# A minibinder for dual specificity protein phosphatase 23

The target was dual specificity protein phosphatase 23 from Pterygota.

Target sequence: MRKTQKSASYSPYLMDSGTACYPPWNFSWVVPGQLAAMAWPQTVENLNYIVSQGIKHLITLSPEKRPPINECPDLLWTQIPVREFEAPSVAQISKFIDICQRSRIKNEAVGVHCRMGRGRTGVMAACYLACFCDQSPERAIINVRLMRPGSLETYEQEKAVISYYDTLRRM

Starting binder: NRRRLEEILRRLREARRMLRSIPPTHDNEYLIESLFYHIDDLEKAAYQAFDPNDEAHFYFIEEEIDRIMRAIRKLQRKQSQ

Predicted starting complex, target first:
């Protein structure tokens, strides 16, 4: 005798309508419910997963890889392009942090990605921790690398976190 | 497809071998580390297909292998050895 199961509200692989969803590669929460990092979302199913996690705004750092955002209109999208293996500028980090601050006021989560969610994304994640989570830049870098192995791929990326934090202290 | 998966895995082993041949320096150590994690992630992803006919998933993996190989070749040229 088979029992009828309740409909699932959401799952990482299916939506209520039977529409497939699955995580982008390297998806993890940097701060649960606030900031998620991931590799480039390549499919609409990746975007459906991002939405299912409560993320309302996706930030794309990779000029070379754009997610299929037109197929997911409920997700706000901003591009802050940083070339692969380069470090974001203080202005680009500030733009990212400004978006995150506005989302925090609304109690809404942000997603950030580049190609693999390590180098450029790692800079933004570390700056988030330094700005909103009372971590020194050195601690934030260590924590991002522990949470997300291989993050911050160059010394210039590491230095960008320190430079941004120095800007915060002068304010 | 089994044959496509086997070719992906072969190419990942080749990439790992080439990367191991590059001596770490303070200028390249973080990039070398990140590339090893990237290779490991691609290997995991190759086994995690949600649908056996997920063409976009396998295409992404193959494209990333090409980019990793280019990055490794750039590192080899910079070593001058």
């Amino acid at each position: 005798m088979r029992k009828t199961q309740k409909s699932a509200s959401y799952s990482p692989y299916l939506m209520d309508s039977g529409t497939a969803c699955y995580p982008p590669w390297n998806f993890s929460w940097v701060v649960p419910g606030q900031l998620a990092a991931m590799a480039w979302p390549q499919t609409v199913e990746n975007l459906n997963y991002i939405v299912s996690q409560g993320i309302k705004h996706l930030i794309t750092l990779s000029p070379e890889k754009r997610p299929p955002i037109n197929e997911c209109p409920d997700l706000l999208w901003t591009q802050i392009p940083v070339r692969e293996f380069e470090a974001p500028s203080v202005a680009q980090i500030s733009k990212f942090i400004d978006i995150c601050q506005r989302s925090r006021i609304k109690n809404e989560a942000v997603g950030v990605h580049c190609r693999m969610g390590r180098g450029r994304t790692g800079v933004m994640a570390a700056c988030y921790l330094a700005c909103f989570c009372d971590q020194s830049p050195e601690r934030a870098i260590i924590n991002v690398r522990l949470m997300r192995p291989g993050s911050l791929e160059t010394y210039e990326q590491e230095k960008a976190v320190i430079s941004y934090y120095d800007t915060l202290r002068r304010m | 497809n089994r044959r496509r998966l086997e070719e992906i895995l072969r190419r990942l082993r080749e990439a790992r071998r080439m990367l191991r041949s590059i001596p770490p320096t303070h200028d390249n150590e973080y990039l070398i580390e990140s590339l090893f994690y990237h290779i490991d992630d691609l290997e995991k992803a190759a086994y995690q297909a949600f649908d056996p006919n997920d063409e976009a998933h396998f295409y992404f993996i193959e494209e990333e292998i090409d980019r990793i190989m280019r990055a490794i070749r750039k590192l080899q040229r910079k070593q001058s050895q």

All structures and effects on binding here are computed predictions, not measurements.

## Helix 3 and its neighbors

H38→I with R67→K yielded a binder predicted to grip the target less firmly than the starting design, the first baseline. H38 had rested against target M116, while R67 formed a salt bridge with target E84 and lay against the like-charged R115. The variant could not be placed reliably, and either mutation could be responsible.

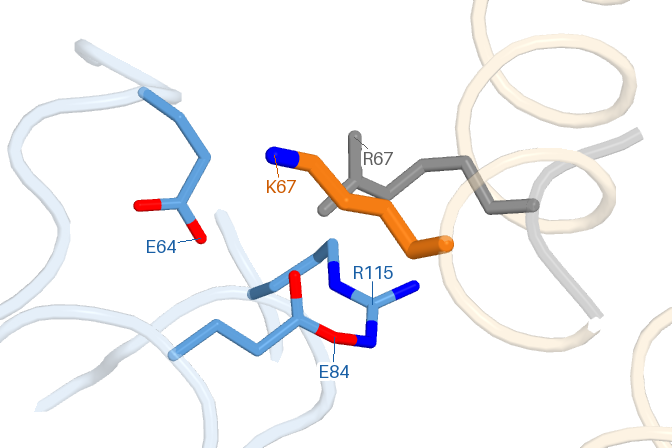
R67→K near target E64, E84 and R115, with the old side chain gray, the new one orange and target residues blue. Here and below, any dashes link polar atoms that lie close in one sampled model; the text counts only contacts that most of the models share.

With A56→E, the binder ended up with far worse predicted binding. A56 had only grazed target Q42, and the variant had no dependable pose. A larger, charged side chain may not fit there.

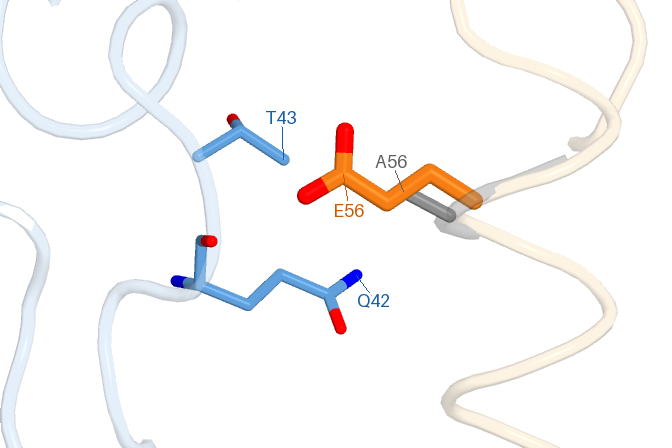
A56→E overlaid on the baseline pose, near target Q42 and T43.

Relative to the baseline, I61→H with E63→R was predicted to bind far worse. I61 had packed against target W25, and E63 had paired with target K65. No clear pose emerged. Polar histidine may suit the tryptophan poorly, or arginine may repel the lysine.

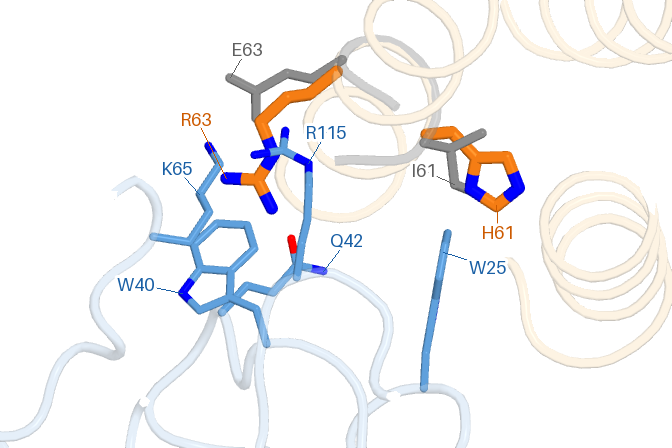
I61→H and E63→R overlaid on the baseline pose, near target W25, K65 and R115.

Introduced into the baseline, E64→Q produced a large loss in predicted binding. The binder's E64 had formed a salt bridge with target R115, and the variant's placement was uncertain. Glutamine has nearly the same shape but no charge, so the charge probably mattered.

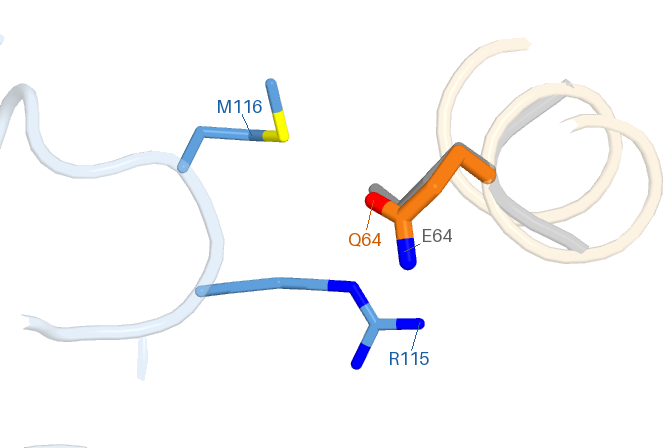
E64→Q overlaid on the baseline pose, near target R115 and M116.

## Along helix 2

Y30→F with D41→Q yielded a binder expected to grip far less firmly. Y30 had lain against target R145, E153 and Y155, and D41 had formed a salt bridge with target R118. The design lost both a hydroxyl and a charge, and found no convincing pose.

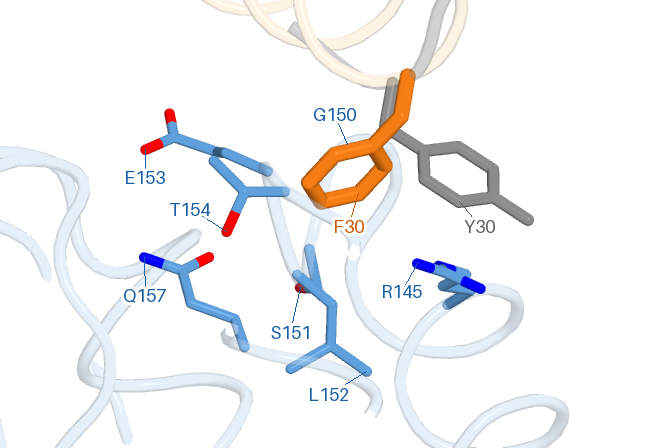
Y30→F overlaid on the baseline pose, near target R145, E153 and T154.

As for Y37→A with D41→Y, predicted binding ended up far worse. Y37 had covered target P149 and G150, which alanine is probably too short to do, and tyrosine could not replace D41's charge. With no reliable pose, their shares of the loss were unclear.

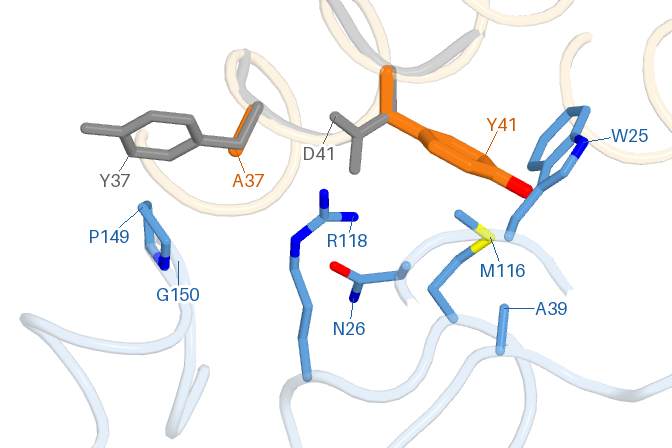
Y37→A and D41→Y overlaid on the baseline pose, near target R118, P149 and G150.

Against the baseline, E29→Y with D41→Q was computed to bind far worse. E29 had no stable contact with the target, and the variant could not be positioned with confidence. Every design lacking D41 had fared badly, suggesting that its salt bridge mattered, although it was never mutated alone.

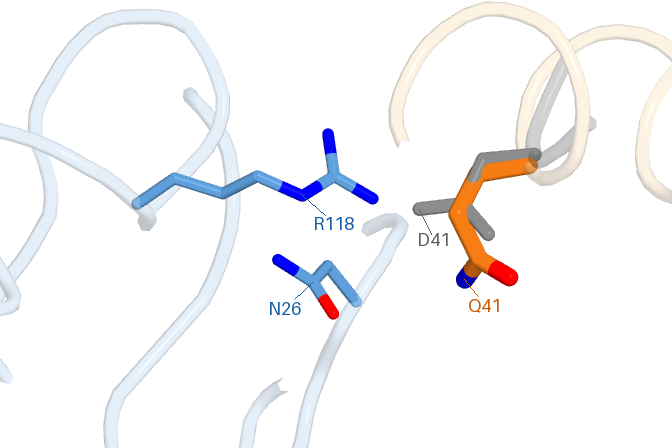
D41→Q overlaid on the baseline pose, near target N26 and R118.

Introducing P52→R produced a large gain in predicted binding, and this design became the baseline. P52, at the end of helix 2, had made no lasting contact, and arginine just brushed target Y22. So light a touch hardly explains the gain. Removing proline's backbone constraint may have helped the binder settle.

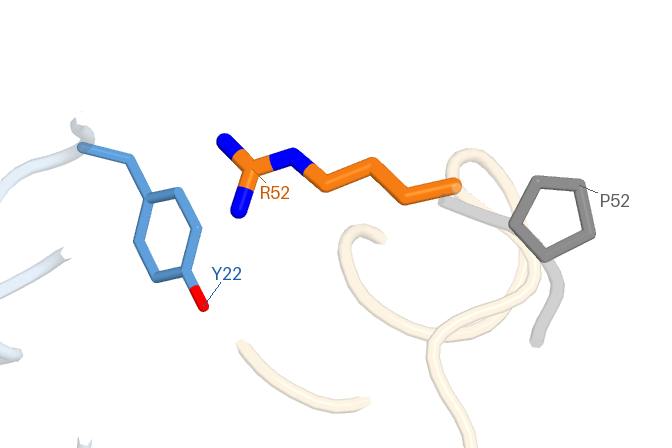
P52→R beside target Y22.

L31→I with Y37→L yielded a binder predicted to hold less firmly than the new baseline. I31 kept leucine's packing on target F85 and its backbone hydrogen bond to E153, and added packing on E153 and T154. Y37 had spanned target R118, P149 and G150, but leucine reached only P149. The binder's S34 also lost target G150, and its Y30 lost E158. These contacts point toward Y37→L without isolating it.

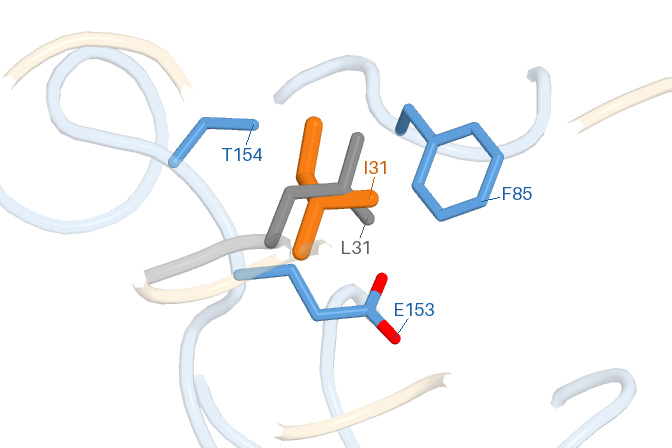
L31→I among target F85, E153 and T154.

With S34→K, modelled binding ended up far worse. The small serine had hydrogen bonded to target E153 and the backbone of G150. Lysine might seem a good partner for E153, but no trustworthy pose emerged, probably because the space is too tight.

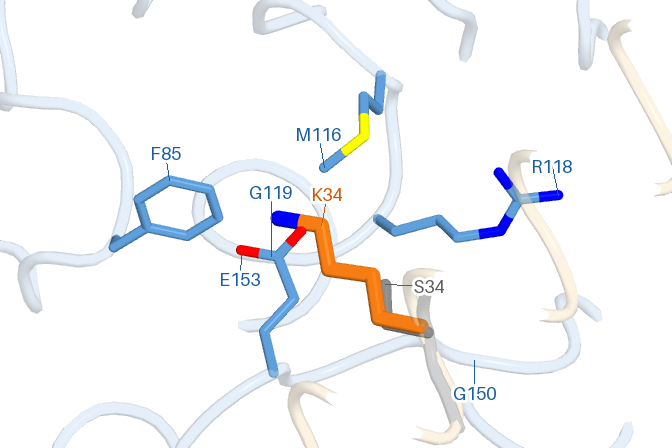
S34→K overlaid on the baseline pose, near target R118, G150 and E153.

Relative to the baseline, Y37→G was predicted to bind far worse. Glycine kept none of tyrosine's contacts, and the binder shifted: its H26 and E29 lost target Y155, and its Y30 lost T154. The ring seems to steady this whole stretch, though glycine may also have weakened the helix.

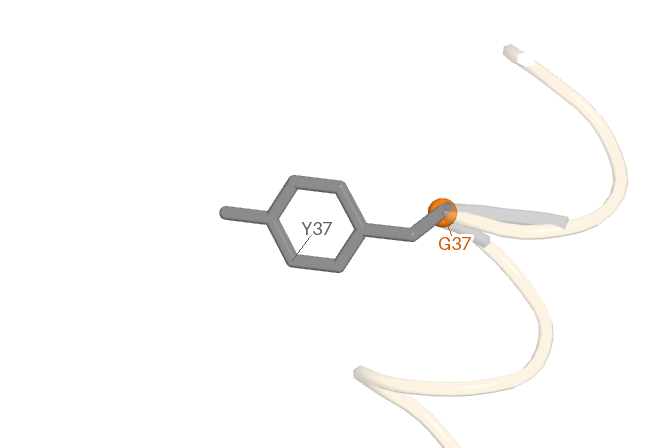
Y37→G, with the old binder overlaid on the new pose and no target residue near enough to draw.

## Contacts across both helices

Placed in the baseline, E29→D with I61→W produced a large loss in predicted binding. D29 preserved the hydrogen bond that E29 now made to target Y155. W61, however, gave up isoleucine's packing on target W25 and only skimmed Q42, while the binder's H57 lost target Y22 and W25. Bulk at position 61 is the likelier cause.

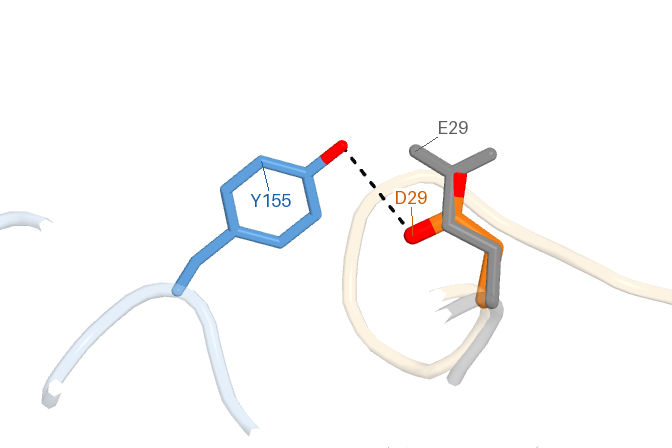
E29→D beside target Y155.

R67→Y with A71→R yielded a binder predicted to grip more firmly, and both mutations joined the baseline. Y67 replaced the salt bridge to target E84 with a hydrogen bond and packed on E84 and R115, perhaps relieving repulsion from the latter. R71 reached target F85, which alanine had not. The binder's E64 gained contact with target W25 and took over the K65 salt bridge from E63. The improvement came even though binder S34 lost target G150 and binder R70 approached the like-charged R115. Neither mutation can be credited alone.

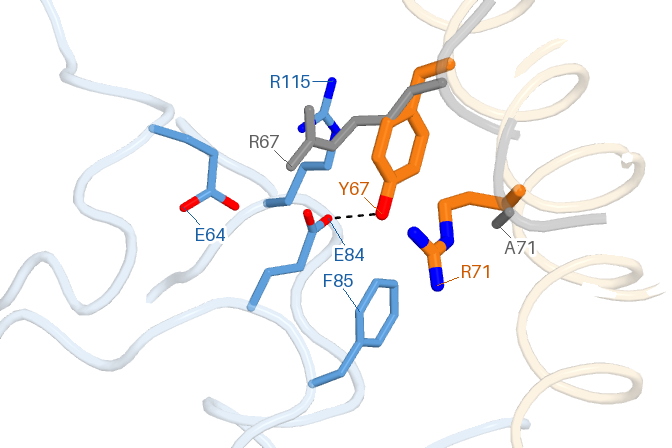
R67→Y and A71→R near target E84, F85 and R115.

As for F60→K, the binder ended up with far worse predicted binding. F60 had packed against target W25 and Q42, and the variant had no reliable placement. A flexible, charged chain is probably a poor substitute for that flat, nonpolar ring.

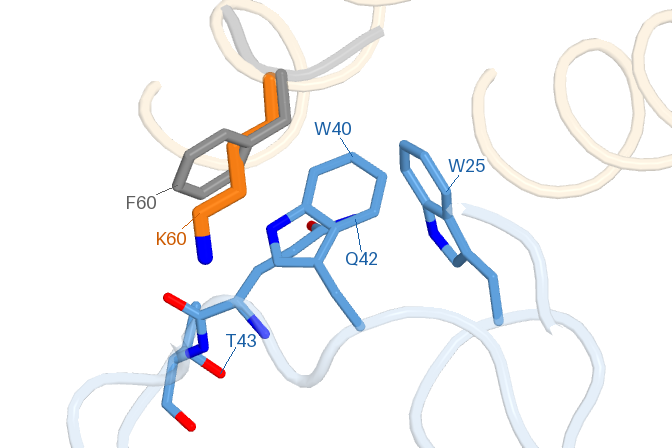
F60→K overlaid on the baseline pose, near target W25, W40 and Q42.

Compared with the baseline, S34→K with H38→D was expected to bind far worse. S34 had hydrogen bonded to target E153, and H38 had rested on M116. The pose was again uncertain. Lysine had already been costly alone, so this says little about aspartate at position 38.

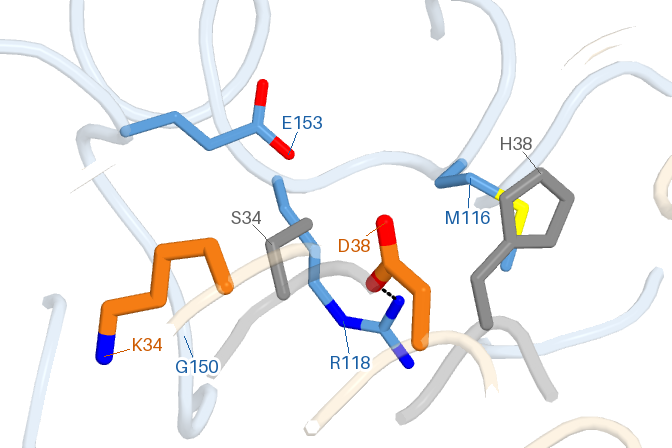
S34→K and H38→D near target M116, R118, G150 and E153.

## The whole interface

The best design carried P52→R, R67→Y and A71→R. It had a confidently modelled interface and was predicted to bind far better than the start.

Final binder: NRRRLEEILRRLREARRMLRSIPPTHDNEYLIESLFYHIDDLEKAAYQAFDRNDEAHFYFIEEEIDYIMRRIRKLQRKQSQ

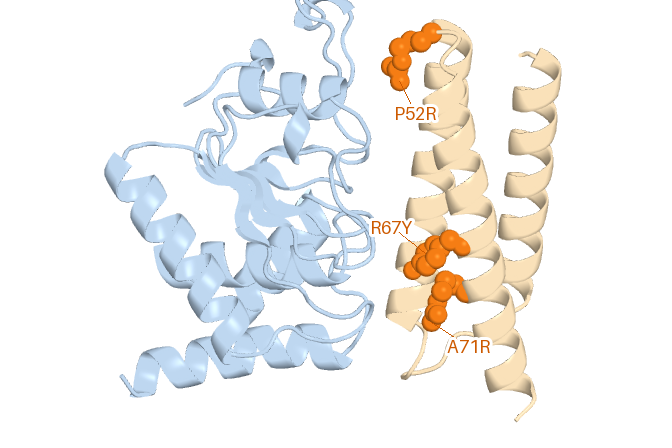
The final complex, with the target pale blue, the binder pale orange and the mutated side chains as orange spheres.

The predictions favor a largely nonpolar cradle for target W25, built from binder L42, A45, H57, F60 and I61, with a ring at 60 and a moderate aliphatic side chain at 61. They favor acids facing the target's basic residues: E64 for R115 and K65 and, less certainly, D41 for R118.

On helix 2, they favor a small polar residue at 34 beside target E153 and tyrosine at 37 over P149 and G150. Binder Y30 and L31, never mutated alone, extend the contact to target Y155 and F85. Arginine is preferred to proline at 52, near target Y22, and Y67 with R71 suits the target's E84 and F85.

The predictions argue against neutralizing binder E64, shrinking Y37, or placing lysine at 34 or 60 or glutamate at 56. More tentatively, they also discourage removing D41 or putting histidine or tryptophan at 61.